The target was carbon monoxide dehydrogenase subunit G from Actinomycetes: MRLIHTVSVEAAPDAVFALLSDVPTVASCMPGAALEGRDGDAWRGAVTIKVGPISAAYAGTVRFLEVDAEKRRLRVHASGADTHGSGDAEAEVSLEVVPDQDGAQLNLSTDLVIRGKIAQFGKGAIGAVSDKILQQFAQNLGNLLRQGGVEASPPPARRPPRPPPRPGHPVSSTQWC

We started from this 63-residue minibinder: QFILFFIFYWFFYNLHALHYAEDLLEKRKGKKKEEDEEPTEEELEELAEEGADAIIEEMRRRQ

Folding the sequences together gives this model.
């Protein structure tokens, strides 16, 4: 199945793309993640996720198929499974970071294959779940890049065409030096 | 080396949201008389939404 996502990040496109390439920083946004090493041109990773009463361990790989830092584009192949066998998934993800009035926009296209019990969920449900999670991640990423504190994001999700607040920052910047 | 952790993060959290929803479905089956082998599409959508919301709440707590 193919999923299409568009999310806004309140940061410059080059900053977003550079941070997405910063493994320690992205790892700080993930609970229980471990990068287990490299296997040829693929990276292996694992994570244990606990949410409420549900805890599971996942393992998988990511292989970069194409990287164009000048155009802020990449394409990857990812595969992963939970260790208890409720399902596995395989995806080819194309990502692009483009300029947007509010900062940047991430455009994702995912060709996804799901197997196991989780495959009973339809494309609509899977797409909605992935969109919600991506929106929250983009918000967290934007907050991280804007450290030092203007926590202005009123992020009711799925509303990219919202103009940003007018920060009166140019006058204030002389006070910080 | 690139957006490695973003891909793992998004990928695994999606799997966990669906796993959460599948677990809720199994609990419903344990309370019902097990004649309901086929969940409705609406039921699956509700459970998937509940799984996503649980994941999102956890993501917010980490800020």
């Amino acid at each position: 199945m193919r999923l299409i996502h568009t999310v806004s990040v309140e940061a410059a496109p080059d900053a977003v793309f550079a941070l997405l390439s910063d493994v320690p920083t992205v790892a700080s946004c993930m609970p229980g993640a471990a990068l287990e090493g490299r296997d040829g041109d693929a990276w292996r990773g694992a994570v244990t996720i606990k949410v409420g009463p549900i805890s599971a361990a996942y393992a998988g790989t990511v292989r970069f198929l194409e990287v164009d830092a000048e155009k802020r584009r990449l394409r990857v192949h990812a595969s992963g499974a939970d260790t208890h066998g409720s399902g596995d998934a395989e995806a080819e993800v194309s990502l692009e970071v483009v300029p947007d009035q509010d900062g940047a926009q991430l455009n994702l296209s995912t060709d996804l294959v799901i197997r196991g019990k989780i495959a009973q969920f339809g494309k609509g449900a899977i797409g909605a779940v992935s969109d919600k999670i991506l929106q929250q991640f983009a918000q967290n990423l934007g907050n991280l890049l804007r450290q030092g504190g203007v926590e202005a994001s009123p992020p009711p999700a799925r509303r990219p065409p919202r103009p940003p607040p007018r920060p009166g920052h140019p006058v204030s910047s002389t006070q910080w030096c | 080396q690139f957006i490695l952790f973003f891909i793992f993060y998004w990928f695994f959290y999606n799997l966990h949201a669906l796993h959460y929803a599948e677990d809720l479905l199994e609990k419903r089956k344990g309370k019902k008389k097990e004649e309901d082998e086929e969940p409705t599409e609406e039921e699956l959508e509700e459970l998937a939404e509940e799984g996503a919301d649980a994941i999102i709440e956890e993501m917010r707590r980490r800020q």

The binder's first helix lay along a largely hydrophobic groove, between target strands carrying Val62 and Val76 and helices carrying Val26 and Ile133. Its second helix ran beside target Lys132 and Gln136. Every structure and binding effect here was computed, and none was measured. Each step mutated the best design so far, the incumbent.

## Step 1: I7F + L44K

Binder Ile7 rested on target Val62 and Val76, and Leu44 on target Gln120 and Phe121. Against the incumbent, I7F + L44K likely tied on binding. Phe7 traded target Val62 for Leu74 and Val93, while Lys44 hydrogen-bonded to the Gln120 backbone. The groove apparently had room for a ring.

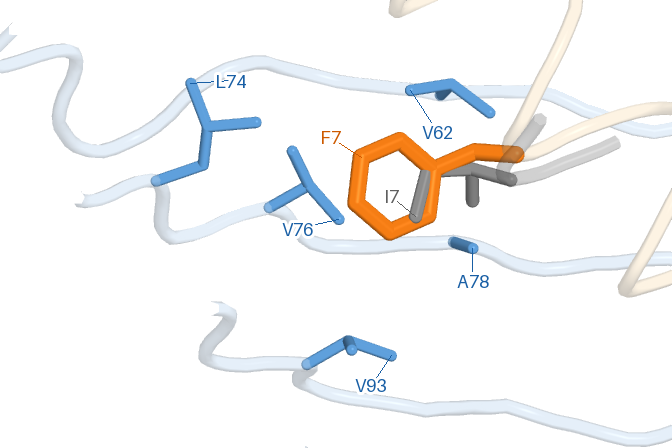
I7F beside target Val62, Leu74, Val76 and Val93, with the old side chain gray, the new one orange and target residues blue. The close-ups each come from a single predicted structure, whose polar contacts are dashed; the discussion ignores those that don't recur across predictions.

## Step 2: F11T

Binder Phe11 covered target Ala78, Ser79, Gly80 and Ala89. In the model, F11T seemed to bind about as strongly as the incumbent. Threonine only grazed that patch, but binder Leu15 reached target Gly80, perhaps compensating.

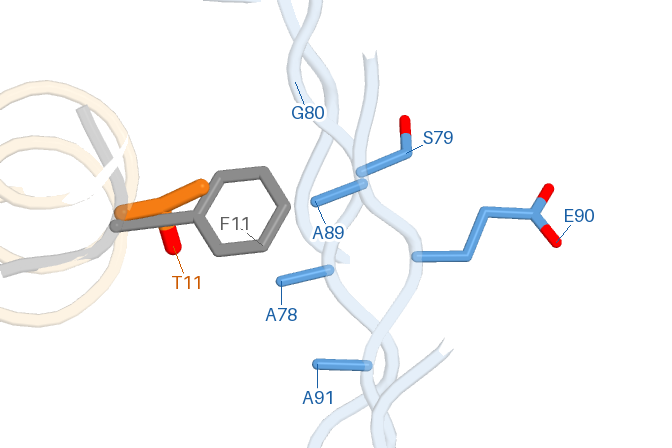
F11T beside target Ala78, Ser79, Gly80 and Ala89.

## Step 3: F8I + Y9V

Binder Phe8 spanned target Trp43 to Gly45 and Gly60 to Val62, while Tyr9 touched target Met30. The F8I + Y9V variant was predicted to preserve affinity. Ile8 lost target Trp43 and Arg44, but Val9 added Ala33 and Val47, so the changes may have balanced.

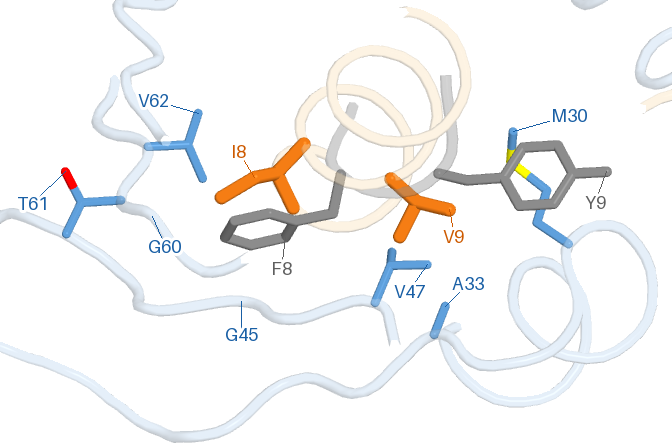
F8I + Y9V beside target Met30, Ala33, Gly45, Val47 and Val62.

## Step 4: N14L + L44K

Binder Asn14 hydrogen-bonded to the backbone of target Ser130, and Leu44 lay against target Gln120 and Phe121. Our model estimated that N14L + L44K did not change binding. Lys44 again bonded to the target Gln120 backbone. Leu14 nestled against target Ile126, Val129 and Ser130, possibly repaying its lost hydrogen bond with hydrophobic contact.

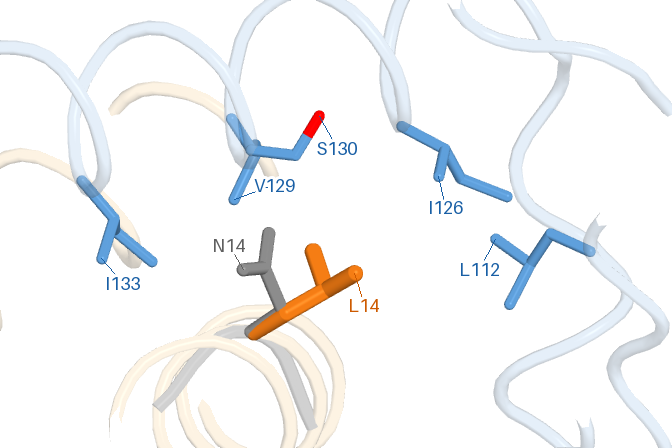
N14L beside target Ile126, Val129 and Ser130.

## Step 5: R60H + R62Y

Binder Arg60 hydrogen-bonded to target Gln136, and Arg62 leaned on target Pro31. When R60H + R62Y was introduced, predicted binding was essentially unchanged. Histidine and tyrosine kept those interactions, suggesting that neither needed arginine's charge.

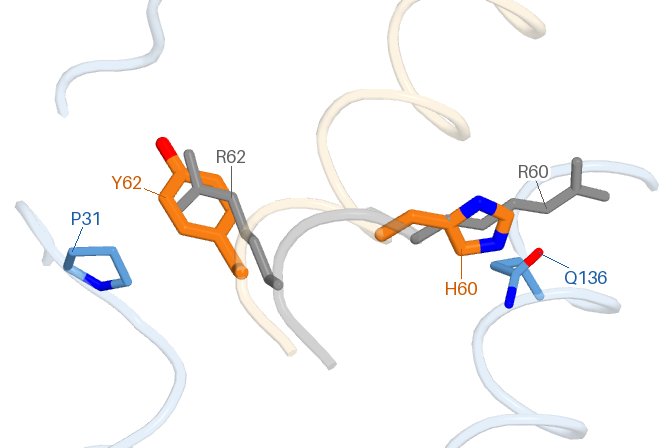
R60H + R62Y beside target Pro31 and Gln136.

## Step 6: D53W + E58S

Binder Asp53 formed a salt bridge with target Lys132, and Glu58 touched target Val51. The D53W + E58S form was expected to grip just as tightly as the incumbent. Trp53 found no lasting partner, and Ser58 only brushed target Lys50 and Val51. Perhaps the bridge was dispensable because binder Glu49 also paired with that lysine.

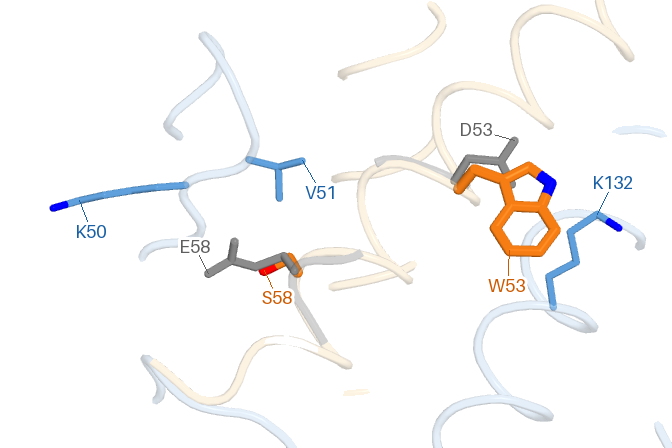
D53W + E58S beside target Lys50, Val51 and Lys132.

## Step 7: R62Y + Q63R

Binder Arg62 met target Pro31, and the terminal Gln63 met target Asn140. R62Y + Q63R likely tied with the incumbent on binding. Tyr62 stayed on the proline, while Arg63 hydrogen-bonded to target Gln147 instead. Polar bonds at a chain end often add little because water competes for them.

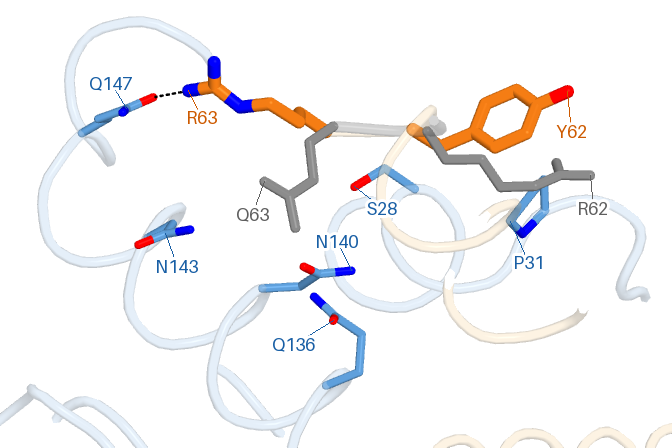
R62Y + Q63R beside target Pro31, Asn140 and Gln147.

## Step 8: Y13K

Binder Tyr13 sat against target Ile49. The modelled Y13K variant seemed to bind about as well as the incumbent. Lysine reached target Phe137 instead, its long hydrocarbon stem perhaps standing in for the ring.

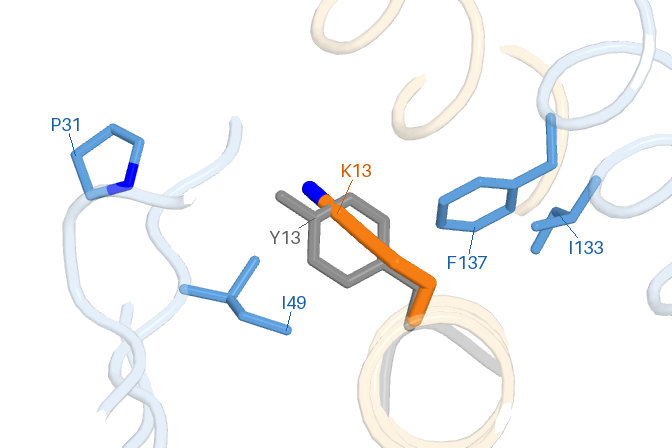
Y13K beside target Ile49 and Phe137.

## Step 9: F2I + W10K

Binder Phe2 skimmed target Leu20 to Asp22. Trp10 lay among target His5, Leu108, Ile133 and Leu134 and hydrogen-bonded to the Ser130 backbone. F2I + W10K was predicted to be affinity-preserving. Ile2 touched target Ser21, while Lys10 retained only Leu108. The contacts did not explain why that loss was tolerated.

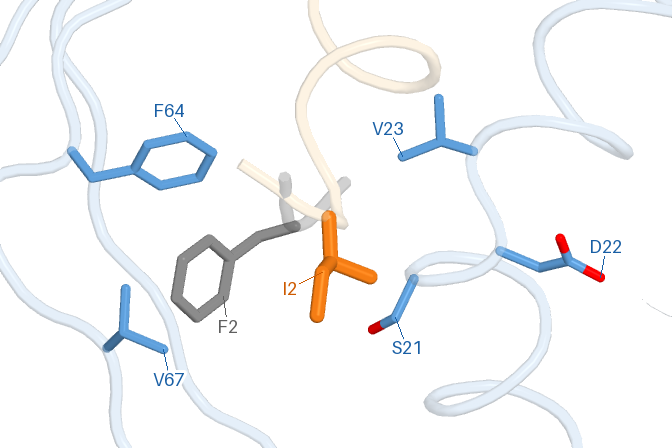
F2I beside target Ser21, Asp22 and Val23.

## Step 10: F2Y + I3L

Binder Phe2 made only glancing contact, while Ile3 touched target Leu20, Phe64 and Leu74 and shared a backbone hydrogen bond with Leu20. Our model estimated that F2Y + I3L left binding unchanged. Tyr2 reached target Val23, and Leu3 exchanged Phe64 and the hydrogen bond for Phe17 and Ser21, plausibly an even trade.

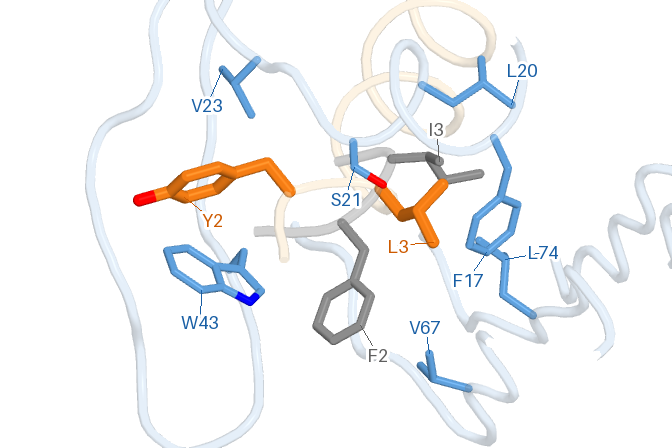
F2Y + I3L beside target Phe17, Leu20, Ser21, Val23 and Leu74.

## Step 11: F8Y + K27D

Binder Phe8 lay across the target strands around Gly45 and Val62, and Lys27 hardly reached target Pro53. With F8Y + K27D introduced, computed binding stayed essentially the same. Asp27 had no steady partner. Tyr8 gained target Leu35 and a hydrogen bond to the Gly45 backbone, but narrower coverage of the strands may have offset this.

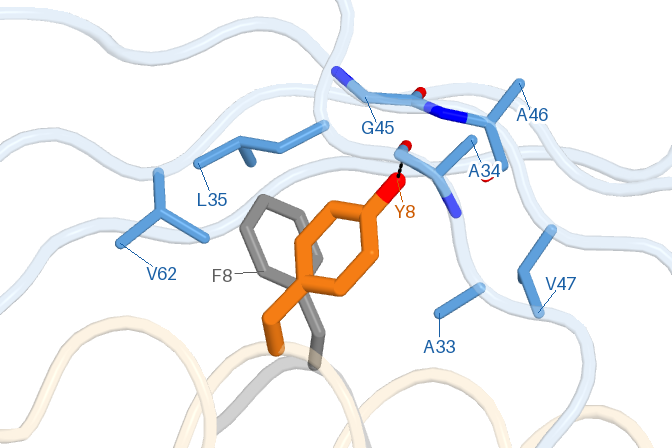
F8Y beside target Leu35, Gly45 and Val62.

## Step 12: F5H

Binder Phe5 pressed against target Val26, Ala27, Met30 and Leu35. The F5H form was predicted to grip more tightly, and it became the incumbent. Histidine kept only target Met30, so the contacts did not explain the gain. A smaller, more polar ring may simply have suited this edge of the groove.

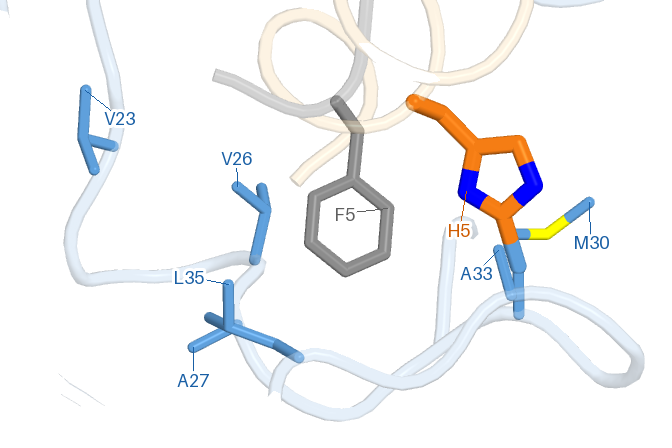
F5H beside target Val26, Ala27, Met30 and Leu35.

## Step 13: Y9L + W10Y

Binder Tyr9 now touched target Ala33 and hydrogen-bonded to the Pro31 backbone. Trp10 met target Leu108, Ile133 and Leu134 and bonded to the Ser130 backbone. Against the F5H incumbent, Y9L + W10Y likely won on binding, and both mutations were carried forward.

Leu9 settled on target Met30 and Gly32. Tyr10 kept the backbone bond and hydrophobic partners while adding target Met30. Closer packing around that methionine may have helped, though neither mutation was tested alone.

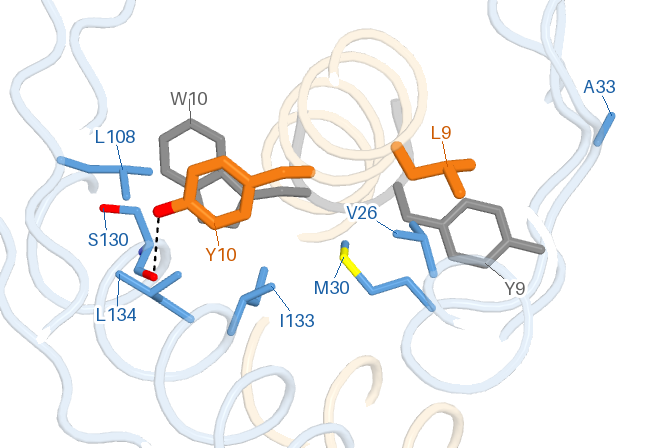
Y9L + W10Y beside target Met30, Leu108, Ser130, Ile133 and Leu134.

## Step 14: E22I + A54Y

Binder Glu22 lay against target Lys117 and Phe121, and Ala54 scarcely touched target Val51. The modelled E22I + A54Y variant seemed to bind less strongly than the incumbent and was dropped. Yet Ile22 added target Ile118 and Gln120, and Tyr54 rested on Val51. Removing a negative charge beside the lysine may have cost more than the packing returned, although the tyrosine could also have been responsible.

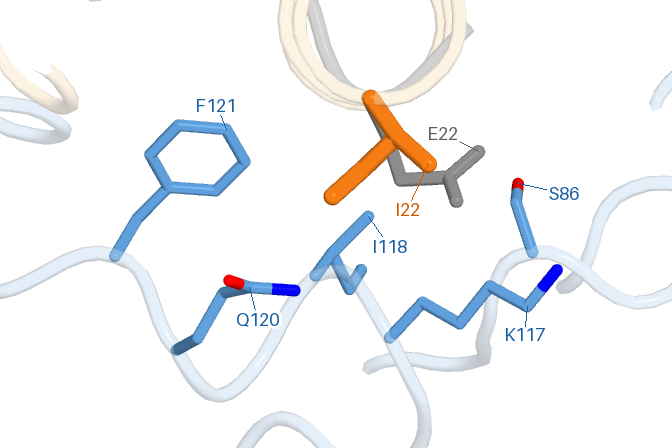
E22I beside target Lys117, Ile118, Gln120 and Phe121.

## Step 15: L4V + D23Y

Binder Leu4 sat among target Trp43, Val62 and Phe64, while Asp23 touched target Ile54. L4V + D23Y was predicted to enhance affinity and became the incumbent. Val4 kept the same partners, and both Tyr23 and binder Tyr20 gained target Pro53. An aromatic ring plausibly suited this nonpolar loop better than a carboxylate, but the valine's share remained unknown.

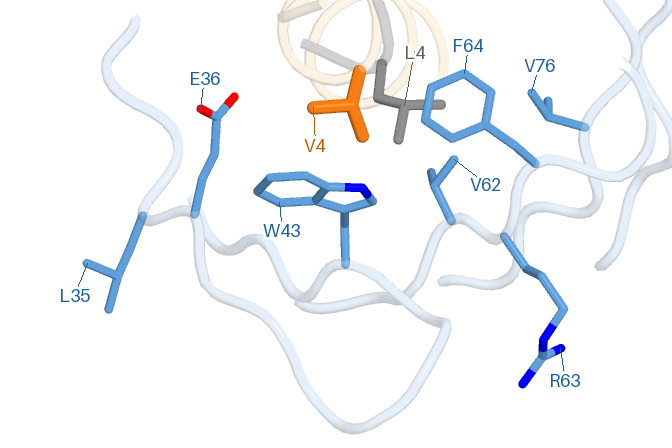
L4V beside target Trp43, Val62 and Phe64.

## Step 16: F11I + E49D

Binder Phe11 still covered target Ala78 to Gly80 and Ala89, and Glu49 lay along target Lys132, forming a salt bridge. Our model estimated that F11I + E49D greatly diminished binding, so the incumbent stayed.

Ile11 made only faint contact, and the shorter Asp49 kept the bridge but lost its packing. Since threonine had been tolerated at position 11 in an earlier background, losing the ring alone was an incomplete explanation. Either mutation, or their combination, could have caused the drop.

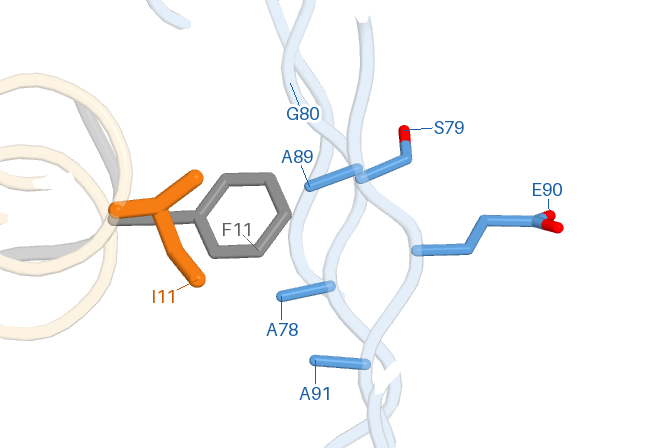
F11I beside target Ala78, Gly80, Ala89 and Ala91.

## The design and its target

The best design carried L4V + F5H + Y9L + W10Y + D23Y: QFIVHFIFLYFFYNLHALHYAEYLLEKRKGKKKEEDEEPTEEELEELAEEGADAIIEEMRRRQ

It was predicted to bind far better than the start, with a confidently modelled interface. Binder His5 now hydrogen-bonded to target Glu36, a possible clue to its benefit.

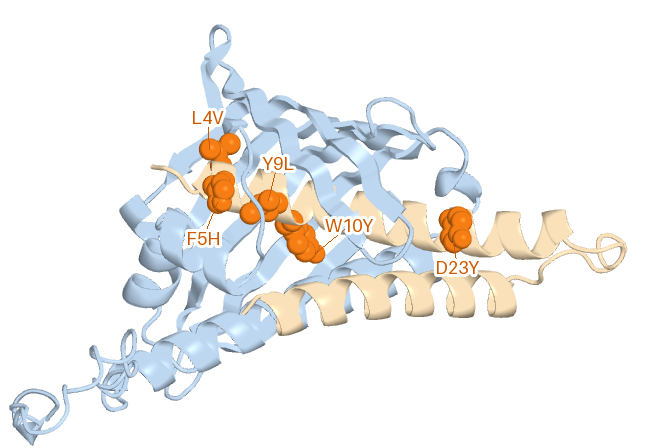
The final complex, with the target pale blue, the binder pale orange and the side chains that differ from the start as orange spheres.

So what did this target want? The predictions favored a hydrophobic first helix, with aliphatic binder residues at 3, 4 and 7 and phenylalanines at 6, 8, 11 and 12 filling the groove, though several tolerated substitution. They favored histidine at 5, leucine at 9 paired with tyrosine at 10 around target Met30, and tyrosine at 23 against target Pro53 and Ile54, tested alongside valine at 4. Binder His16 and His19, never varied, supplied hydrogen bonds to target Tyr58.

On the second helix, changes at 53, 58, 60, 62 and 63 brought no predicted gain. The combinations to avoid were E22I + A54Y and especially F11I + E49D, so the predictions favored keeping binder Phe11, a small residue at 54, and glutamates at 22 and 49 beside target Lys117 and Lys132. Extra contacts alone were a poor guide to predicted binding.